# Fitting a nanobody to the acidic surface of a BrnT toxin

The surface this nanobody covers on its target, a BrnT family toxin from Gammaproteobacteria, is made mostly of strands and their adjoining loops, with a small contribution from a helix. Aspartates and glutamates lie among aromatic and aliphatic side chains, so the site has both negative charge and hydrophobic patches.

Target sequence: MKVEYDESKNQRNIEARGLPFTLVDRFDFDGALEVEQLVKGERRYFALGHIEGRLHVLVYTLRGDAVRVTSLRKANKREVRKYGAFCES

Starting nanobody: EVQLVESGGGLVKPGGSLRLSCAASGFTISDYSMAWFRQAPGKEREFVSAIKRRGITIYARSVKGRFTISRDNAKNSLYLQMNSLRAEDTAVYYCAASSKPYLSFTEGRYDYWGQGTLVTVSS

Computed backbone of the complex, before any changes:
Amino acid sequence: MKVEYDESKNQRNIEARGLPFTLVDRFDFDGALEVEQLVKGERRYFALGHIEGRLHVLVYTLRGDAVRVTSLRKANKREVRKYGAFCES
Amino acid sequence: EVQLVESGGGLVKPGGSLRLSCAASGFTISDYSMAWFRQAPGKEREFVSAIKRRGITIYARSVKGRFTISRDNAKNSLYLQMNSLRAEDTAVYYCAASSKPYLSFTEGRYDYWGQGTLVTVSS
Repeated sequence: MKVEYDESKNQRNIEARGLPFTLVDRFDFDGALEVEQLVKGERRYFALGHIEGRLHVLVYTLRGDAVRVTSLRKANKREVRKYGAFCES
Repeated sequence: EVQLVESGGGLVKPGGSLRLSCAASGFTISDYSMAWFRQAPGKEREFVSAIKRRGITIYARSVKGRFTISRDNAKNSLYLQMNSLRAEDTAVYYCAASSKPYLSFTEGRYDYWGQGTLVTVSS
């Protein structure tokens, strides 16, 4: 999987959250809930899924064959509950 | 080898229902992310719905609540139940399969495609 991102955004995310964007290589897309969003004419994808057993939120766009990461953070408690409720239904 | 064959298309009145089928051969559909796309005349092929390898389903906003994707692993088949059909649902519907670890909403990420089945919604 090709992964792209803005290096300065990646560095800020490491400093603020301890989450390098390279962690997306370990993101479980097969088990993720995804929503497509249209923002100013651009398709963005919000994905709620696991990295190493912990639920995360990944925001990305698609550029050719590459996943371009715009945001990566741990899921909050509401998102964890939403994910659990979806998997049960 | 690998084949996807759609069926179930036809002419239906607005508000009606139709069930599309996609028979897969040459591979096991549960090992793939499966999707439906559609293409109306003069428009780009667009994402309709997908079912991921673990069974999580995704829908385009325009069809959510009206369409239901499902699969039958024993029959190696994918389905699309289409309810409350509208004129804008008129299109050729395509079954597609991807071996990639991420779900793609664009046609370029799918390895295998069916030939399509026509759905016409008209009074």

Residues are numbered sequentially along each chain, not by an antibody scheme. The nanobody's CDR2 loop faces the target from Asp28 to Glu34. Its CDR3 loop reaches from the target's Glu34, Glu36 and Tyr45 across to Phe29 and the stretch from Leu62 to Val67.

Each variant is made from the incumbent, the best design so far, and compared with it. All structures and outcomes here come from computation, not from experiment.

## The acidic loop and the aromatic contacts

Problem: The nanobody's Arg54, in CDR2, forms a salt bridge with target Asp28 and rests against Asp30. What is Arg54Lys likely to do to binding?

Solution: Enhance it, according to the prediction, and this variant becomes the incumbent. Lys54 keeps both the salt bridge and the contact with Asp30. The positive charge is conserved, and the contacts alone do not explain why lysine does better.

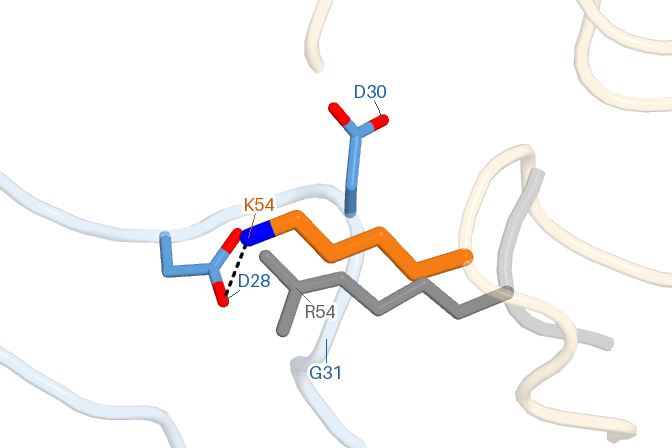
Arg54Lys beside target Asp28, Asp30 and Gly31, with the old side chain in gray, the new one in orange and target residues in blue. Here and below, any dashes link polar atoms that lie close in one sampled model; the text goes by what most predictions agree on, which may be fewer bonds.

Problem: In the incumbent's CDR3, Tyr102 lies against target Phe29, Leu62 and Val67, while Phe105 covers target Glu34, Val35, Glu36 and Tyr45. Is binding preserved in a variant carrying Tyr102Arg and Phe105Gly?

Solution: No, predicted binding is greatly reduced, and the nanobody cannot be placed reliably on the target. Losing two aromatic rings probably removes much of the loop's packing surface, though the damage cannot be divided between the mutations.

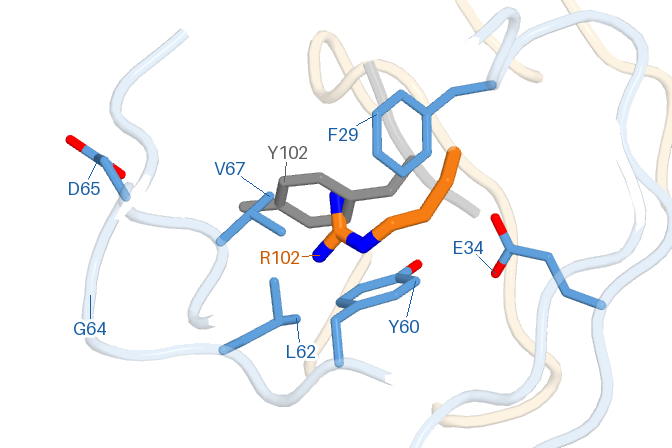
Tyr102Arg, with target residues including Phe29, Leu62 and Val67.

Problem: Arg53 in CDR2 leans on target Asp30 and forms a salt bridge with it. Would dropping Arg53Gln from the panel mean missing a better binder?

Solution: No, drop it; computed binding declines steeply, leaving no trustworthy model of the complex. Glutamine can form hydrogen bonds but is neutral, which suggests that positive charge matters beside this acidic loop.

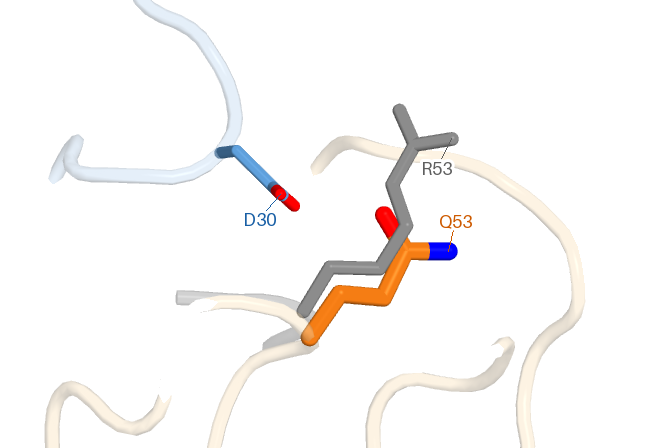
Arg53Gln next to target Asp30.

Problem: Lys54Arg restores the starting residue opposite target Asp28 and Asp30, while Phe105Arg replaces the ring over target Glu34, Val35, Glu36 and Tyr45. Is the combination a gain, a loss or neutral for binding?

Solution: A large predicted loss, with no dependable binding geometry. Arginine has already ranked below lysine at position 54, but the starting design docks with it, so suspicion falls on position 105.

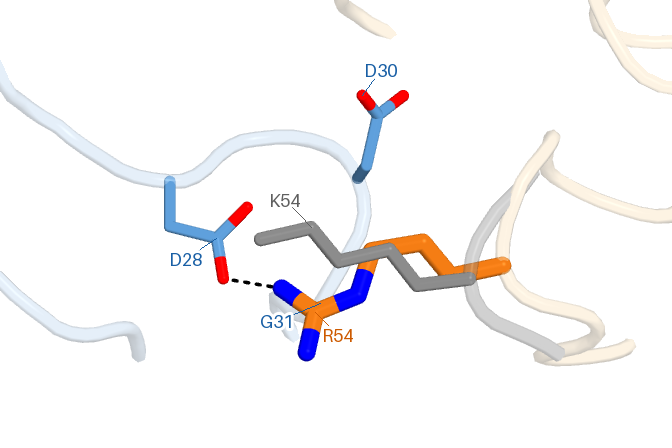
Lys54Arg near target Asp28, Asp30 and Gly31.

Problem: Phe105Arg on its own puts a positive charge where the ring meets target Tyr45 and the strand from Glu34 to Glu36. Is this variant going to bind worse?

Solution: Yes, far worse in the prediction, and its position on the target is uncertain. Arginine might seem a natural partner for two glutamates, but their side chains also have nonpolar stems. Together with Val35 and Tyr45, these probably offer a better seat for a hydrophobic ring.

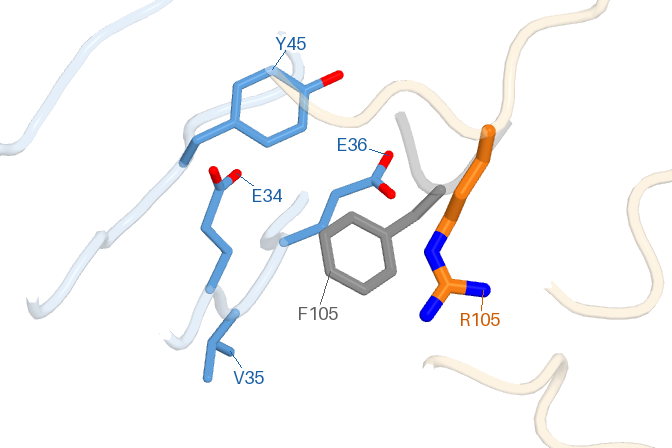
Phe105Arg with target Glu34, Val35, Glu36 and Tyr45.

## Around Glu34 and the loop before it

Problem: Leu103 in CDR3 makes a hydrogen bond to target Glu34 through its own backbone. Would Leu103Phe help or hurt the interaction?

Solution: It is predicted to hurt. Phe103 presses against Glu34 in place of the hydrogen bond, and the nanobody's Phe105 loses its contact with that glutamate. The added bulk may disturb how the loop sits on the strand.

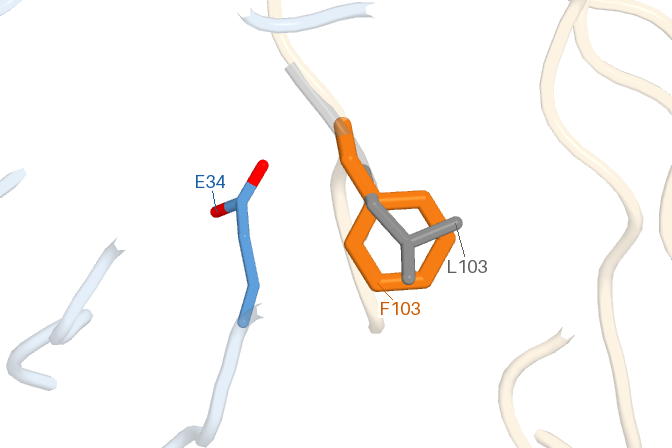
Leu103Phe beside target Glu34.

Problem: Lys52 in CDR2 donates hydrogen bonds to the backbone of target Phe29 and Ala32, touches Asp30 and forms a salt bridge with Glu34. What is Lys52Arg likely to do when combined with Phe105Arg, which replaces the ring beside target Glu36 and Tyr45?

Solution: Diminish predicted binding severely, with no convincing docked arrangement. Phe105Arg is already very damaging alone, so this pair says little about position 52.

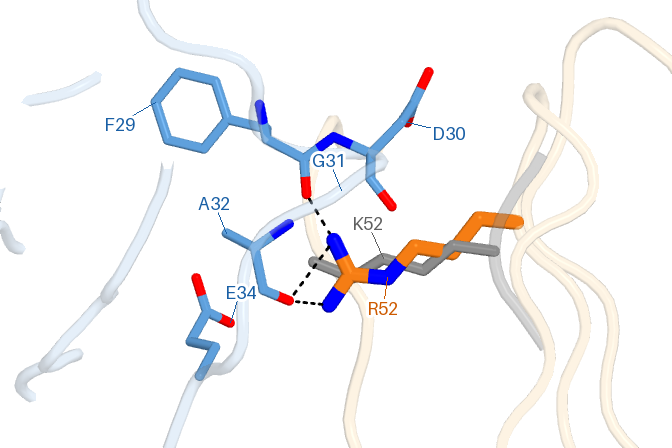
Lys52Arg among target Phe29, Asp30, Gly31, Ala32 and Glu34.

Problem: Lys52Met removes the amino group that engages the target's backbone and Glu34, and Phe105Gly removes the ring covering Glu34 to Glu36 and Tyr45. Is binding preserved with both mutations?

Solution: No, modelled binding falls sharply, and the complex is too uncertain to inspect. Methionine has roughly lysine's shape without its charge, and glycine offers no side chain for packing. Either change could be responsible, or both.

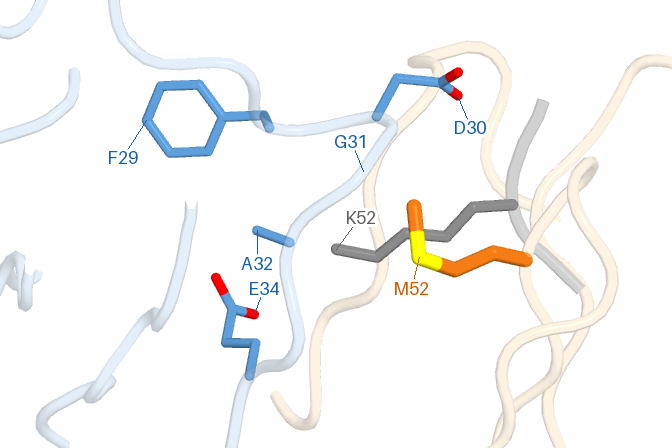
Lys52Met with target residues including Phe29, Ala32 and Glu34.

Problem: The nanobody's Lys54 pairs with target Asp28 and lies alongside Asp30. If Lys54Asn were left off the panel, would a better binder be missed?

Solution: No, it is expected to bind much less well, and no reliable placement emerges. Asparagine is shorter than lysine or arginine and is uncharged. The position seems to need a positive group that can reach Asp28.

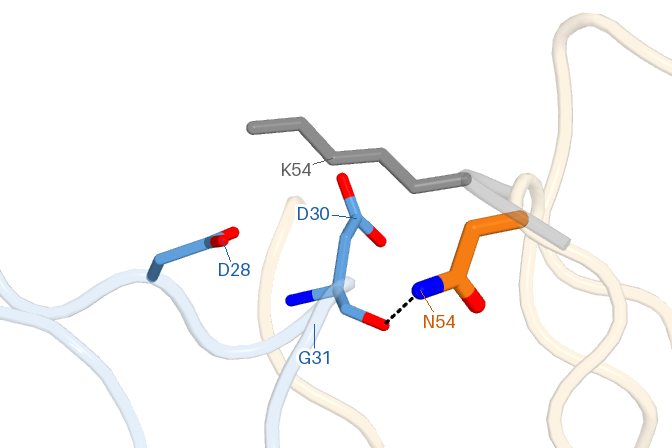
Lys54Asn near target Asp28, Asp30 and Gly31.

Problem: Lys52Arg alters the CDR2 side chain bonded to target Phe29, Ala32 and Glu34, while Ile58Val trims one that only grazes Glu34. Does this variant count as a gain, a loss or neutral?

Solution: A heavy loss in computed binding, without a well-defined complex. Trimming a marginal contact looks milder than altering a network of hydrogen bonds, but this variant cannot separate the two.

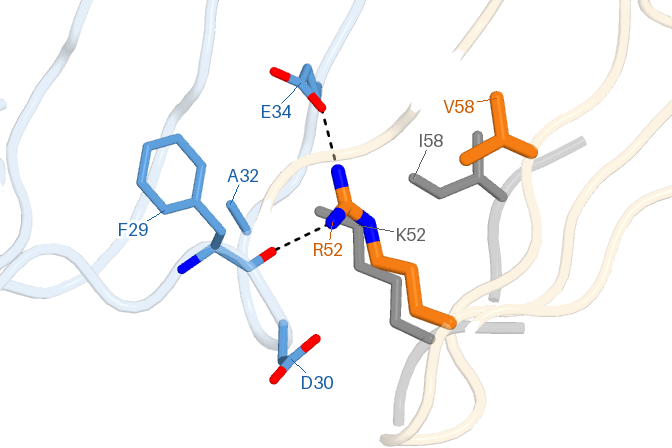
Lys52Arg and Ile58Val with target Phe29, Asp30, Ala32 and Glu34.

Problem: The nanobody's Lys52 and Leu103 both engage target Glu34, by a salt bridge and a backbone hydrogen bond respectively. Is a variant with Lys52Arg and Leu103Tyr going to bind worse?

Solution: Yes, the prediction is much worse and gives no credible docking. Both mutations add bulk near the same glutamate, so crowding is plausible, although neither can be blamed individually here.

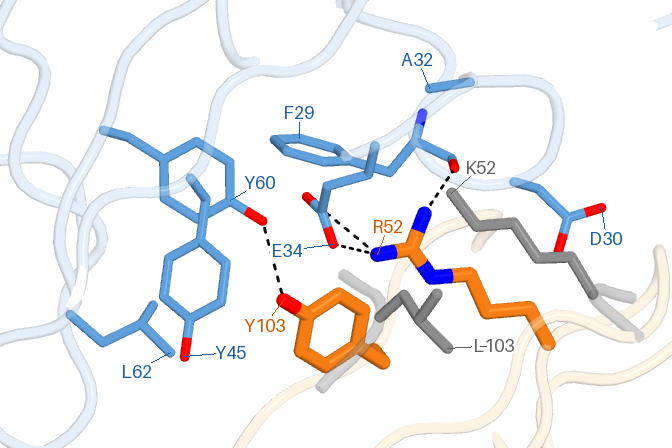
Lys52Arg and Leu103Tyr with target residues including Phe29, Glu34, Tyr45 and Tyr60.

Problem: Lys52Arg alone keeps the positive charge that faces target Glu34 and the backbone of Phe29 and Ala32. Would it help or hurt?

Solution: Hurt, by a wide predicted margin, and the binding mode is unresolved. This mutation could by itself account for the poor showing of the pairs containing it. Lysine's compact amino group probably fits among the backbone oxygens and the glutamate in a way that arginine's broad, flat guanidinium cannot.

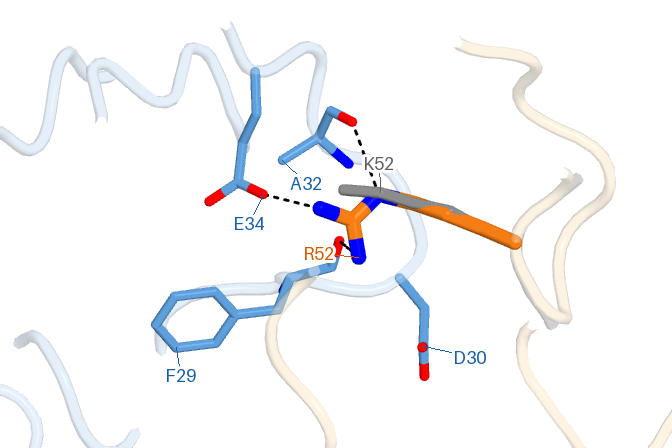
Lys52Arg beside target Phe29, Asp30, Ala32 and Glu34.

Problem: Ile58 in CDR2 makes only glancing contact with target Glu34. What is Ile58Lys likely to do to binding?

Solution: Diminish it, the model suggests. Lys58 forms a hydrogen bond to the backbone of Glu34 rather than a salt bridge, and the nanobody's Phe105 loses its packing against that residue. The new bond apparently does not repay the disturbance.

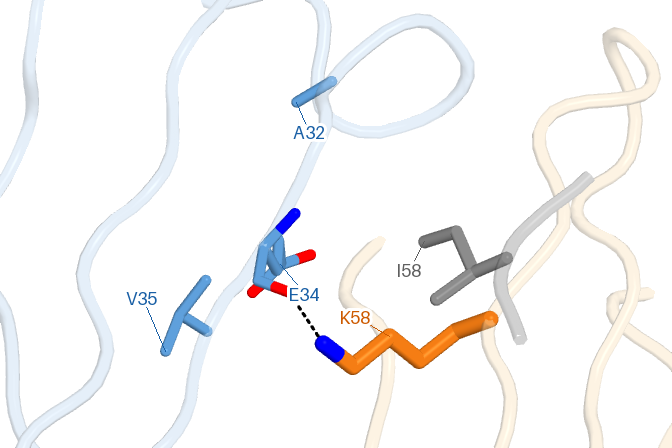
Ile58Lys with target Ala32, Glu34 and Val35.

## Along the CDR3 loop

Problem: The nanobody's Pro101 lightly brushes target Met1, Phe29 and Asp30. Is binding preserved in the Pro101Tyr variant?

Solution: No, predicted binding is reduced. Tyr101 settles against target Asp30, but its neighbor Tyr102 loses contact with target Leu62 and Val67. Proline restricts the backbone, and it may help aim the next residue at that hydrophobic patch.

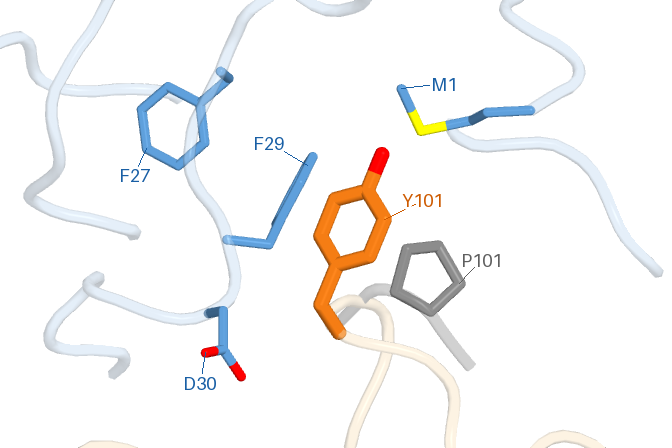
Pro101Tyr near target Met1, Phe27, Phe29 and Asp30.

Problem: Lys100 in CDR3 is just within reach of target Asp65. Would setting Lys100Asn aside mean overlooking a better binder?

Solution: No, computed binding declines. Asn100 makes no consistent contact with the target. The lysine may contribute through electrostatic attraction, which does not require close packing.

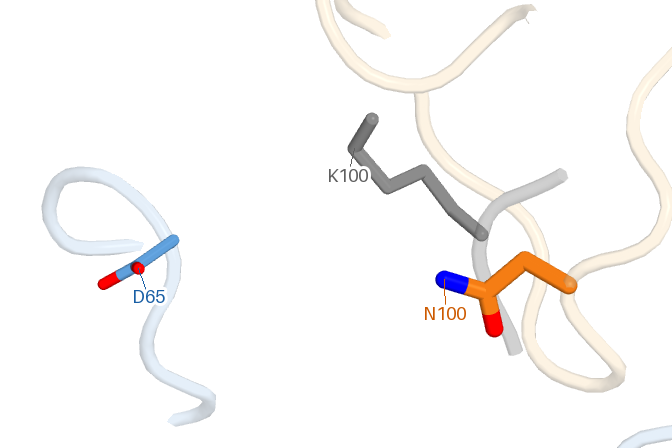
Lys100Asn and target Asp65.

Problem: Leu103Gly removes the side chain from the CDR3 residue whose backbone bonds to target Glu34. Should it be labelled a gain, a loss or neutral?

Solution: A large predicted gain, so the incumbent now carries Gly103 as well as Lys54. The backbone at position 103 bonds to target Tyr60 instead. Elsewhere in the nanobody, Pro101 now packs against target Phe29, and Thr106 gains a hydrogen bond to target Tyr45 and contact with Leu62. Glycine's small size and backbone freedom probably let the loop settle more closely, which fits the poorer result with bulky phenylalanine.

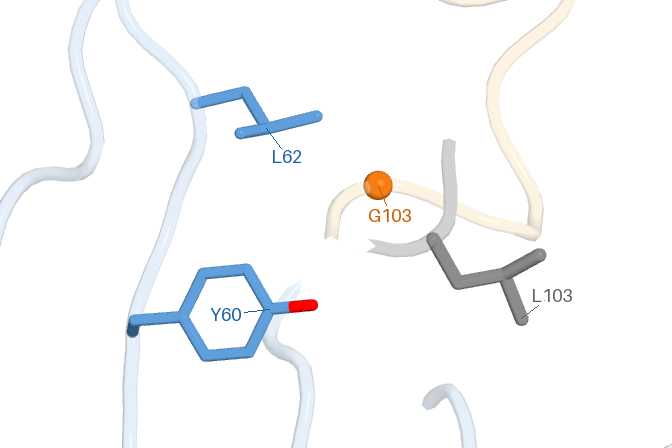
Leu103Gly with target Tyr60 and Leu62, the old nanobody superimposed on the new pose.

Problem: In CDR3, Ser104 skims target Glu34, while Arg109 touches target Leu62, bonds to the backbone of Gly64 and forms a salt bridge with Asp65. Is a variant with Ser104Ile and Arg109Leu going to bind worse?

Solution: No, it is predicted to bind better, and both mutations join the incumbent. Ile104 still only skims Glu34, and Leu109 keeps the Leu62 contact while giving up both polar interactions. Over in CDR2, Ile58 gains packing against target Leu33 and Glu34. A small shift in overall fit may outweigh the lost bonds, but neither mutation can be credited separately.

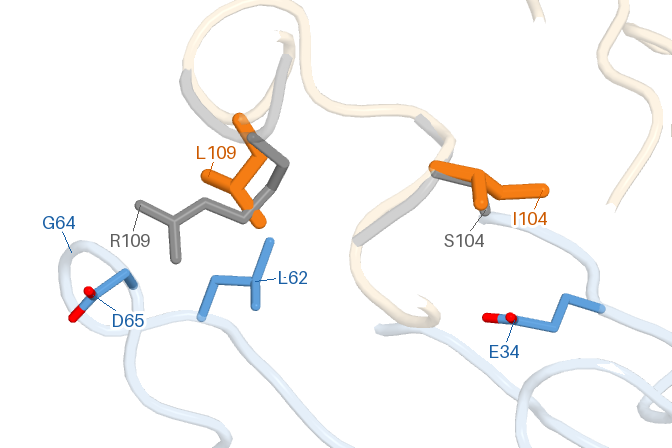
Arg109Leu and Ser104Ile with target Glu34, Leu62, Gly64 and Asp65.

## Facing Glu36 and Asp30

Problem: In the incumbent's altered CDR3, Phe105 still covers target Glu34, Val35, Glu36 and Tyr45. Would Phe105Arg help or hurt in this setting?

Solution: It hurts predicted binding badly. Arg105 forms a salt bridge with Glu36 and touches Tyr45, but no longer covers Glu34 or Val35. In CDR2, Lys52 also loses packing against target Glu34, and Ile58 against target Leu33. The charge pair seems a poor exchange for the ring's broad contact.

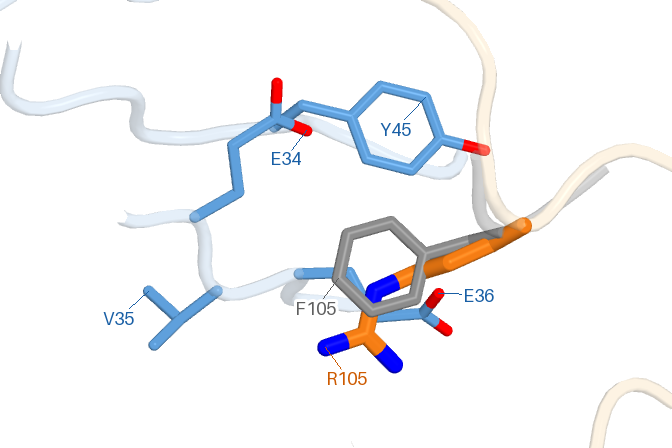
Phe105Arg beside target Glu34, Val35, Glu36 and Tyr45.

Problem: The nanobody's Arg53 still rests on target Asp30 and forms a salt bridge with it. What is Arg53Lys likely to do to binding?

Solution: Likely nothing; the prediction is about the same, and the incumbent keeps Arg53. Lys53 touches Asp30 without the salt bridge. Given how poorly neutral glutamine fares in an earlier incumbent, positive charge near Asp30 may matter more than that particular bond.

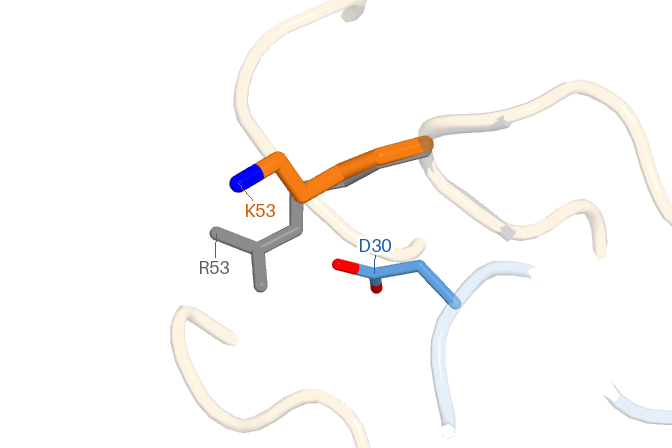
Arg53Lys next to target Asp30.

## The whole interface

The best design overall carries Arg54Lys, Leu103Gly, Ser104Ile and Arg109Leu. Its predicted binding is far better than that of the starting nanobody, and its interface is modelled with confidence.

Final nanobody: EVQLVESGGGLVKPGGSLRLSCAASGFTISDYSMAWFRQAPGKEREFVSAIKRKGITIYARSVKGRFTISRDNAKNSLYLQMNSLRAEDTAVYYCAASSKPYGIFTEGLYDYWGQGTLVTVSS

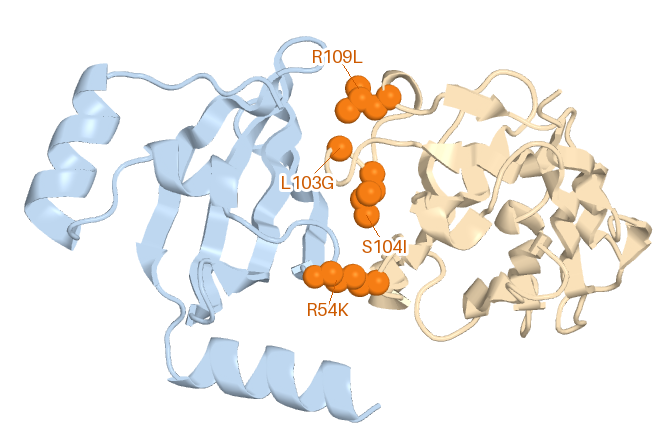
The final complex, with the target in pale blue, the nanobody in pale orange and the side chains that differ from the start as orange spheres.

In CDR2, the predictions favor a run of positive charges facing the target's Asp28, Asp30 and Glu34. Position 52 wants lysine, which also bonds to the target's backbone, and arginine is no substitute. Position 53 accepts arginine or lysine, while position 54 prefers lysine. Alongside them, Ile56, which is never varied, contacts target Gly31, Leu33 and Phe86, and Ile58 lies against target Leu33 and Glu34.

In CDR3, they favor close packing: proline at 101, glycine at 103 and phenylalanine at 105, with lysine retained at 100. Tyr102 covers the target's Met1, Phe29, Leu62 and Val67 and bonds to the backbone of Asp65, although its contribution is never isolated. Thr106 supplies a hydrogen bond to target Tyr45, and Ile104 and Leu109 are supported only as a pair.

The changes to avoid, on these predictions, are neutral amides at 53, 54 or 100, aromatic bulk at 101 or 103, and positive charges at 58 or 105. This target appears to reward charge beside its acidic loop and from Lys52, while elsewhere along the strand from Leu33 to Glu36 it favors hydrophobic cover, even over its glutamates.